# Designing a minibinder against a bacterial DUF86 domain-containing protein

The binder covers a largely helical surface of a bacterial DUF86 domain-containing protein, where aliphatic and aromatic side chains lie alongside several glutamates. The 74-residue minibinder meets this surface mainly through its first helix. All structures and binding effects described here are computed, not measured.

Target sequence: MNKSVKPHLFHILEECEFLVNKSENLSYSEFIKDQTLMRAFVRSLEIIGEAAKNIDSDFRAEHPEIPWKSMAGMRDKLYT

Starting binder: MREKTKQQKILFYFIKAIALHLLALIYFLLGKNGDKEAKKAGKKYYKKFLKVLKRFGEDIDDKEEFEEFLKFFE

The predicted pose of the binder on its target:
Amino acid sequence: MNKSVKPHLFHILEECEFLVNKSENLSYSEFIKDQTLMRAFVRSLEIIGEAAKNIDSDFRAEHPEIPWKSMAGMRDKLYT
Amino acid sequence: MREKTKQQKILFYFIKAIALHLLALIYFLLGKNGDKEAKKAGKKYYKKFLKVLKRFGEDIDDKEEFEEFLKFFE
């Protein structure tokens, strides 16, 4: 199971690293003025949620410390 | 109701917080097999995540919204 799960985990890591790199030194005023960046952030959250759904259900049950279900629902909470 | 201002602030902090939180959790998972570098990365991202939570708690003037925000990360 590790081989089929690892690509999805690393895909999630890549998207999270993108989010950190773009948001870490971003000011709130810059954030609200940049609609393209805001849409890119929302898209990354959607990608993360999709990747979480693609992870094997047995693996997800084995690692409940990861909020798999919440990850899949992030778009609904934040999409305007 | 304050139009979009509060929701945009919540989104701003959520993006920072969720990315750091997930990075920390996944690196901790990867470190379970004795990968010390993965564990170190997990600790680094978790510290940054806590700093973002602290900054949001200081920035938002609404304790109920802050507590609701924190529930996402329980």
């Amino acid at each position: 199971m590790n081989k089929s799960v690892k690509p999805h985990l690393f895909h999630i890591l890549e998207e999270c690293e993108f989010l950190v790199n773009k948001s870490e030194n971003l000011s709130y005023s810059e954030f609200i003025k940049d609609q393209t960046l805001m849409r890119a952030f929302v898209r990354s959250l959607e990608i993360i949620g999709e990747a979480a759904k693609n992870i094997d259900s047995d693996f997800r049950a084995e690692h409940p410390e990861i909020p798999w279900k919440s990850m899949a629902g992030m778009r609904d909470k934040l999409y305007t | 109701m304050r139009e979009k201002t509060k929701q945009q602030k919540i989104l701003f902090y959520f993006i920072k917080a969720i990315a750091l939180h997930l990075l920390a959790l996944i690196y901790f998972l990867l470190g379970k097999n004795g990968d010390k570098e993965a564990k170190k990365a997990g600790k680094k991202y978790y510290k940054k995540f806590l700093k973002v939570l602290k900054r949001f708690g200081e920035d938002i003037d609404d304790k109920e919204e802050f507590e609701e925000f924190l529930k996402f990360f329980e």

Each variant is made from the current lead, initially the starting binder. Mutated residues belong to the binder, in helix 1 unless noted, and their contact partners belong to the target.

1. L11M/A19L/F72S changes Leu11, which touches Phe31, Met38 and Leu78; Ala19, against Cys16 and Leu19; and helix 3's Phe72, against Ser70 and Lys77. After these mutations, predicted affinity is lower. Met11 shifts to Lys77 and Leu78, the new leucine keeps alanine's partners, and Ser72 disengages. Lost nonpolar packing may be responsible.

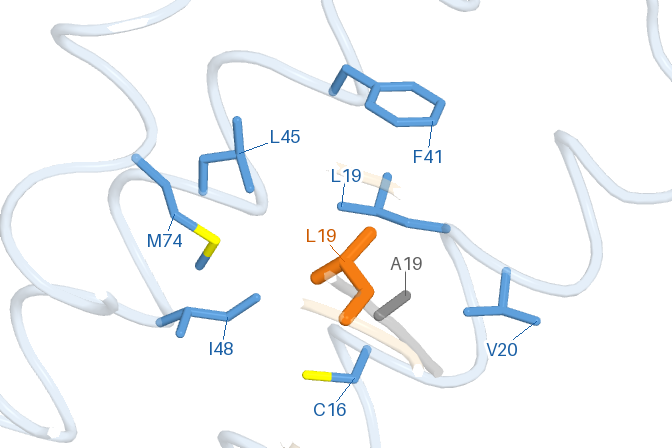
A19L (old side chain gray, new orange) with target Cys16 and Leu19 (blue). Here and below, any dashes link polar atoms that lie close in one sampled model; only those that persist from model to model count as bonds in the text.

2. F12R/K16Q/A19M/L29K replaces Phe12, which rests on Leu26, Ser27, Tyr28 and Phe31; Lys16, hydrogen-bonded to Ser23's backbone; Ala19; and Leu29, against Phe59, His63 and Ile66. Compared with the current lead, it is predicted to reduce affinity greatly. No reliable binding arrangement emerges, possibly because two nonpolar contact residues become charged.

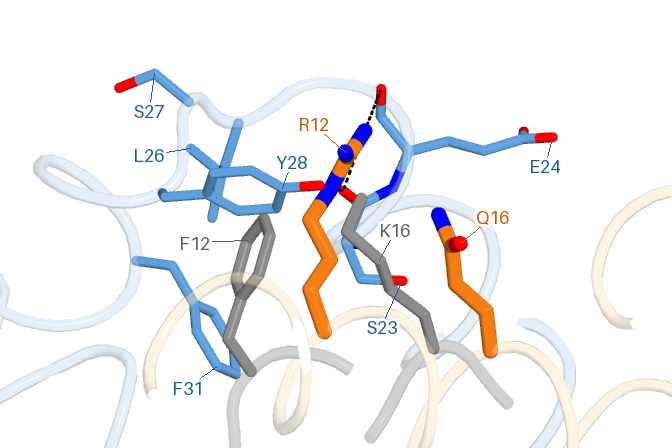
F12R/K16Q with target Ser23, Tyr28 and Phe31.

3. T5L/F14M/I15L/L29D alters Thr5, backbone-bonded to Tyr28; Phe14, on Leu45, Met74 and Leu78; Ile15, on Phe31 and Phe41; and Leu29. Computed affinity turns out much lower. Leu5 and Leu15 retain those contacts, but Met14 disengages and Asp29, though bonded to His63, approaches Glu65. Lost packing and charge repulsion are plausible costs.

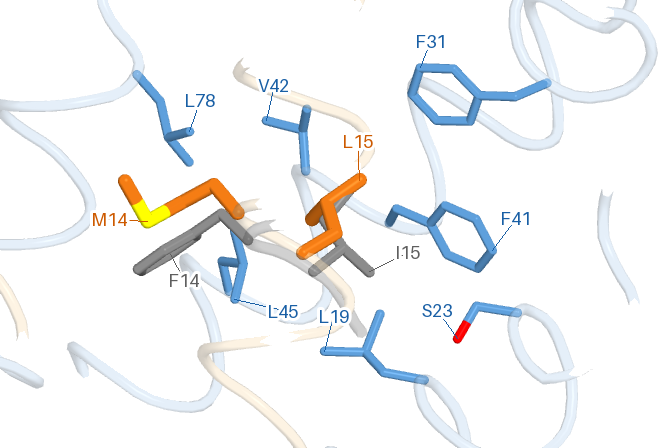
F14M/I15L with target Phe31, Phe41 and Leu45.

4. F12K/L25I/K32H changes Phe12 at the Tyr28 patch, Leu25 on Ile66, and Lys32, salt-bridged to Glu65. It is predicted to be strongly detrimental to binding. Lys12 bonds to Leu26's backbone and Ile25 adds Glu65, but the salt bridge disappears. Lysine probably covers the aromatic patch less well than a ring.

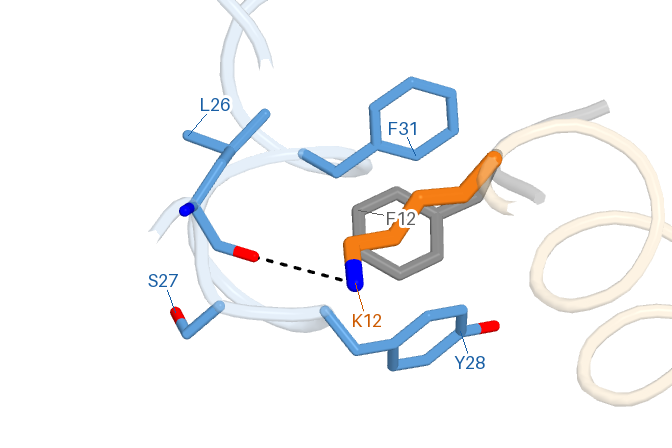
F12K with target Leu26, Tyr28 and Phe31.

5. K9E/F14Q/I18L/L23D replaces Lys9 on Tyr28, Phe14 and Ile18 on Met74, and Leu23 on Leu13, Cys16 and Glu17. In this variant, modelled recognition is poorer. Glu9 and Leu18 keep their partners, while Gln14 retains only Met74. Asp23 loses Leu13 and sits near Glu17, which likely repels it.

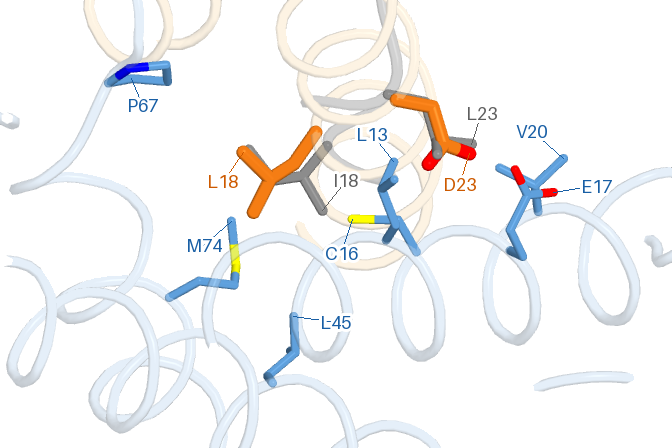
I18L/L23D with target Cys16, Glu17 and Met74.

6. F12N/L25Q/F72L changes the residues covering the target's Tyr28 patch, Ile66, and Ser70 and Lys77, respectively. The binder is expected to bind far less tightly. Asn12 reaches only Tyr28, Gln25 only Glu65 and Leu72 only Ser70, suggesting too little nonpolar surface remains buried.

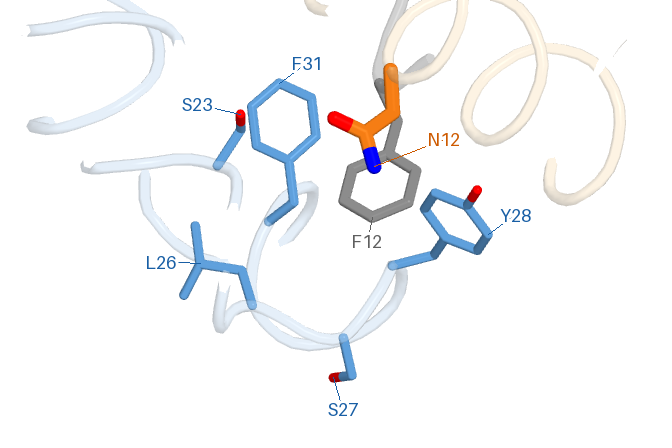
F12N with target Tyr28 and Phe31.

7. Q8G/L11Q/H21F/L29I alters Gln8, on Tyr28 and Ile32; Leu11, on Phe31, Met38 and Leu78; His21, which lacks a steady partner; and Leu29, by Phe59. Afterward, predicted affinity is higher, and this becomes the current lead. Gln11 hydrogen-bonds to the backbone of Lys77, Leu78 and Thr80, Phe21 meets Pro67, and binder Gln7 engages Thr80. These gains plausibly outweigh reduced packing by Gly8 and Ile29 and the lost salt bridge to Glu65.

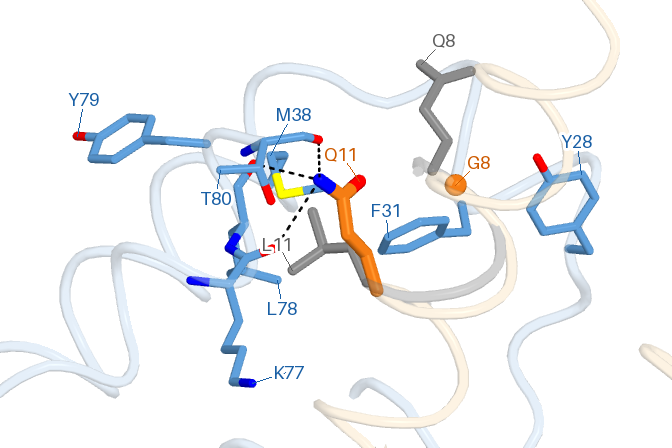
Q8G/L11Q with target Tyr28, Lys77, Leu78 and Thr80.

8. A19L/L23F/L25Q/F72N replaces Ala19 and Leu23, both on Cys16; Leu25, on Glu65 and Ile66; and Phe72, now on Pro67, Ser70 and Met74. Relative to the new lead, it is predicted to reduce affinity sharply. Gln25 loses Ile66, and Asn72 trades packing for hydrogen bonds. The larger residues at 19 and 23 gain no partners and may crowd the target helix.

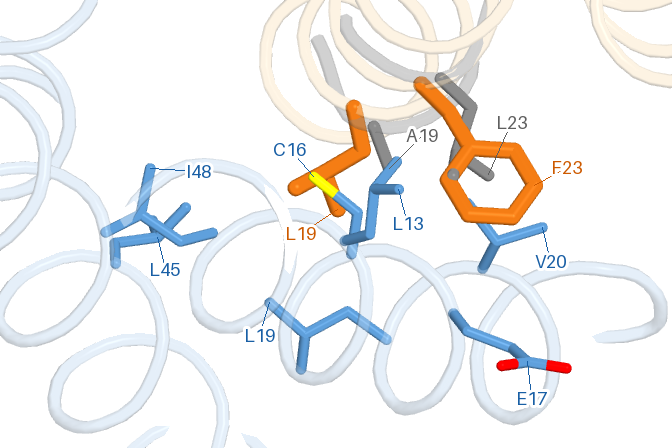
A19L/L23F with target Leu13, Cys16 and Leu19.

9. F14W/K16V/F21H/L30E changes Phe14, now on Met74 and Lys77; Lys16, bonded to the backbone of Ser23, Glu24 and Leu26; Phe21, on Pro67; and Leu30, on Phe10. Computed affinity comes out much lower. Trp14 adds Leu78, but the other three largely disengage. Valine's side chain cannot donate lysine's hydrogen bonds, which probably contributes.

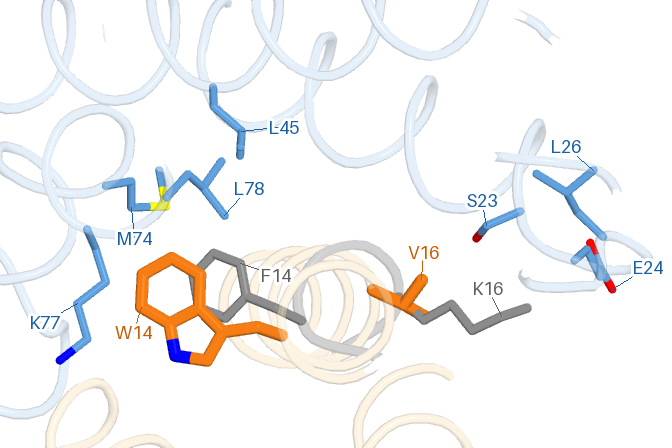
F14W/K16V with target Ser23, Glu24 and Met74.

10. G8Q/Q11L/F12Y/L53M reverts Gly8, which grazes Tyr28, and backbone-binding Gln11, while changing Phe12 on the aromatic patch and helix 2's noncontacting Leu53. The combination is predicted to be detrimental. Gln8 regains its packing and Tyr12 bonds to the backbone of Leu26 and Tyr28, but losing the hydrogen bonds around target Thr80 may cost more.

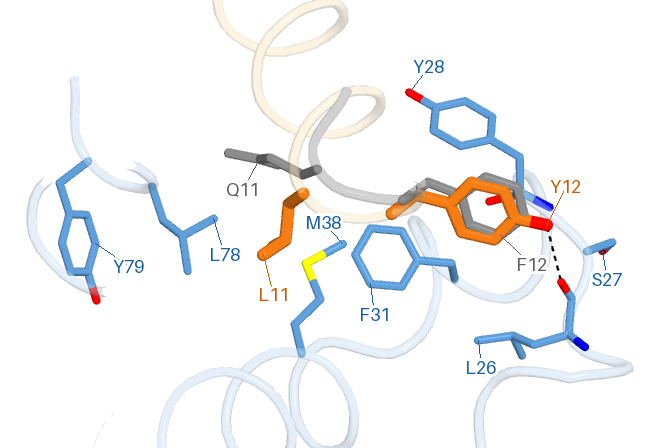
Q11L/F12Y with target Tyr28, Phe31 and Leu78.

11. G8E/Q11L/F12I/I26F alters Gly8, Gln11 and Phe12, all near Phe31, plus Ile26, on Ile12 and Leu13. Modelled recognition is far poorer. Glu8 meets Ile32 and Phe26 adds Leu9, Ile66 and Trp68. However, Leu11 lacks glutamine's bonds and the new isoleucine touches only Phe31, the likelier sources of the decline.

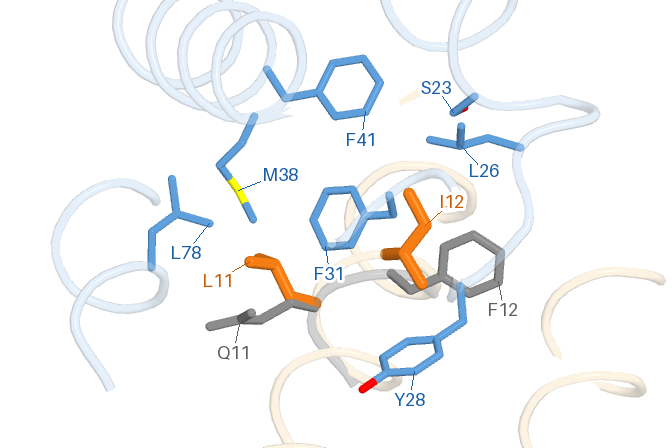
Q11L/F12I with target Tyr28, Phe31 and Met38.

12. I18V/L20N/I26L replaces Ile18 on Met74, Leu20 on Val20, and Ile26 on Ile12 and Leu13. The binder is expected to bind about as tightly, and the current lead stays. The new leucine keeps both partners, while Val18 and Asn20 merely brush the target, suggesting that these two positions have some latitude.

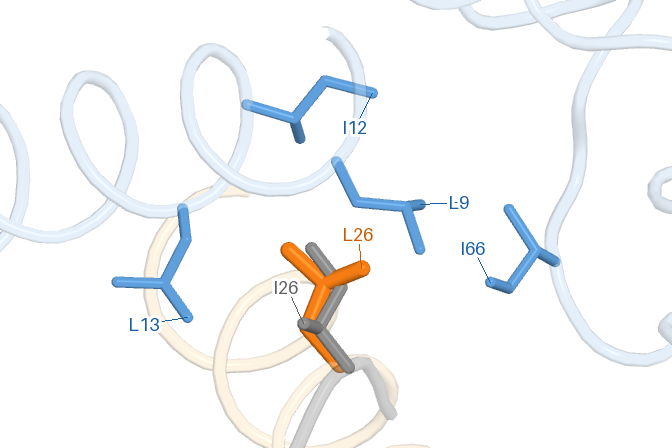
I26L with target Ile12 and Leu13.

13. F12A/F14R/K16E/I29L changes Phe12 on Tyr28, Phe14 on Met74, backbone-binding Lys16, and Ile29 on Phe59 and His63. After these mutations, predicted affinity is lower. Leu29 adds Ile66 and Arg14 moves to Leu78, but Ala12 scarcely reaches the target and Glu16 faces Glu24. Lost packing and repulsion probably dominate.

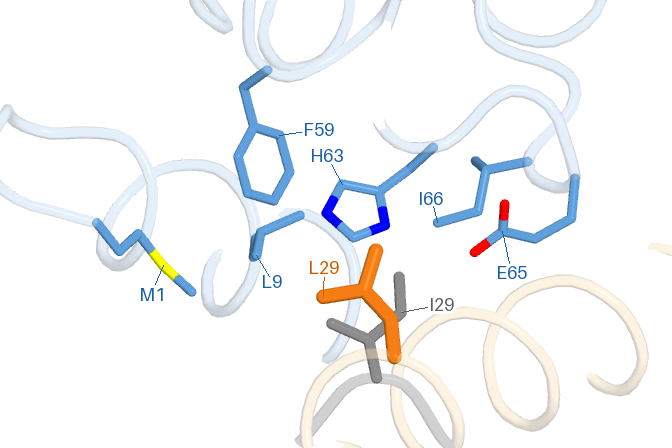
I29L with target Phe59, His63 and Ile66.

14. Q7M/L25I/L30Q alters Gln7, hydrogen-bonded to Thr80; Leu25, on Glu65 and Ile66; and Leu30, on Phe10. Compared with the current lead, it is predicted to reduce affinity. Ile25 keeps its partners, so the likelier costs are Met7, which touches Thr80 without bonding, and Gln30, which leaves Phe10.

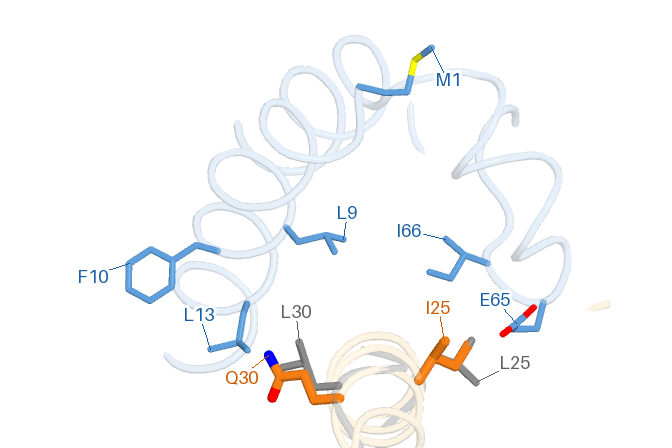
L25I/L30Q with target Phe10, Glu65 and Ile66.

15. F12Y/A19V/I29M replaces Phe12 on the aromatic patch, Ala19 on Cys16 and Leu19, and Ile29 on Phe59 and His63. Computed affinity turns out much lower. Most local contacts persist and Met29 adds Leu9 and Ile66, although binder Gln7 loses Thr80. The contacts do not readily explain so large a drop.

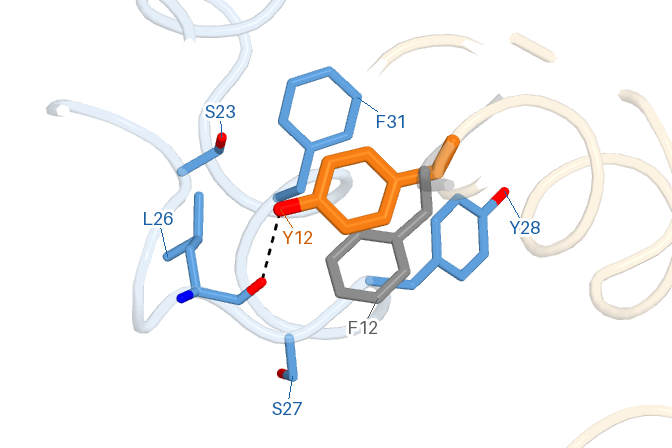
F12Y with target Leu26, Tyr28 and Phe31.

16. T5E/L23A/L25R changes Thr5, backbone-bonded to Tyr28; Leu23, on Leu13, Cys16, Glu17 and Val20; and Leu25, on Glu65 and Ile66. It is predicted to be beneficial and becomes the current lead. Glu5 and Ala23 only graze the target, and binder Gln7 releases Thr80. Arg25 keeps both partners, and its charge may complement Glu65. Alanine may let the helices settle closer, since binder Tyr27 gains packing on Glu17 and helix 2's Tyr45 engages Glu17 and Val20.

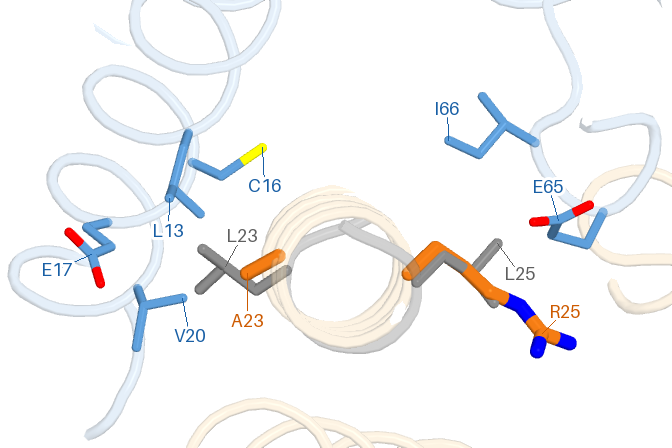
L23A/L25R with target Cys16, Glu17, Glu65 and Ile66.

17. I15F/I18K/L30Y/K32N alters Ile15, on Phe41, Leu45 and Leu78; Ile18, on Met74; Leu30, on Phe10; and Lys32, which grazes His63. Modelled recognition is far poorer. Phe15 exchanges Leu78 for Phe31 and Val42, Tyr30 moves to Met1, and Asn32 has no steady partner. Binder Gln11 loses its bonds to Lys77 and Leu78, perhaps displaced by the new ring at 15, while charged Lys18 may suit Met74 poorly.

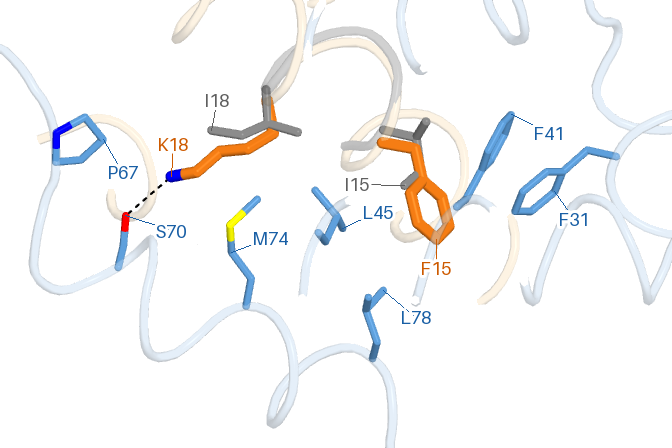
I15F/I18K with target Phe41, Leu45 and Met74.

18. K16N/I18V/I26L/F72I replaces backbone-binding Lys16; Ile18, on Met74; Ile26, on Leu9, Ile12 and Leu13; and Phe72, on Pro67, Ser70, Met74 and Lys77. The binder is expected to bind less tightly. Asn16 reaches only Ser23, and Ile72 makes glancing contact. Because I18V/I26L is tolerated in variant 12, the other two mutations are the likelier causes.

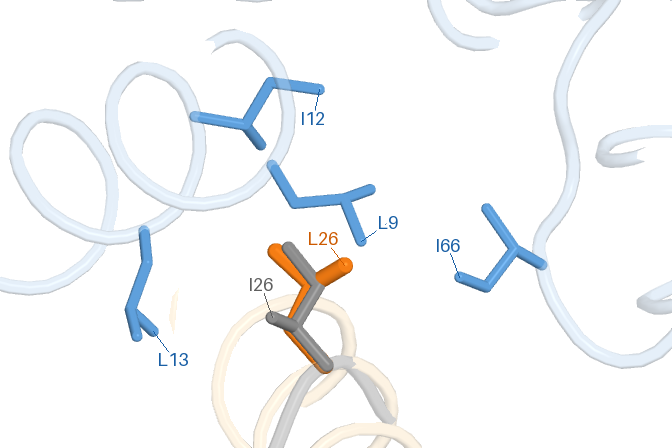
I26L with target Leu9, Ile12, Leu13 and Ile66.

The best design by prediction is variant 16, which carries T5E/Q8G/L11Q/H21F/L23A/L25R/L29I and has a confidently modelled interface.

Final binder: MREKEKQGKIQFYFIKAIALFLAARIYFILGKNGDKEAKKAGKKYYKKFLKVLKRFGEDIDDKEEFEEFLKFFE

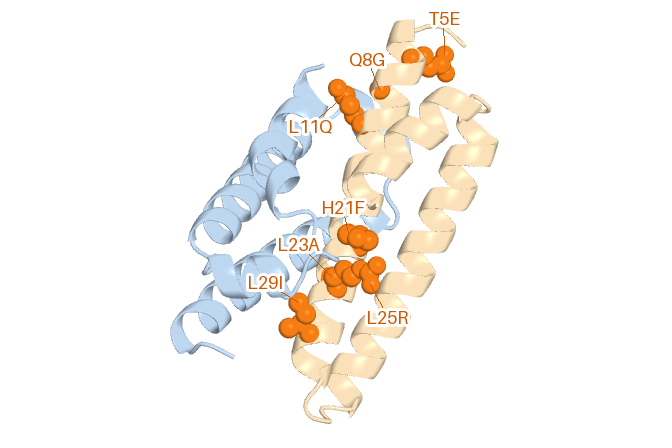
The final complex, with the target pale blue, the binder pale orange and the mutated side chains as orange spheres.

Since mutations always come in groups, individual preferences remain inferences. The predictions favor a nonpolar binder face built from Phe12 against target Tyr28 and Phe31, Phe14 and Phe72 against Met74, Phe21 against Pro67, and aliphatic residues at 15, 18, 22, 26, 29 and 30. They also favor the hydrogen-bond donors Gln11 and Lys16 for the target's exposed backbone, small residues at 19 and 23 opposite Cys16, and arginine at 25 beside Glu65. They argue against replacing binder Phe12, shrinking Phe72, adding bulk at 19 or 23, and placing acids at 16, 23 or 29, where they face the target's glutamates.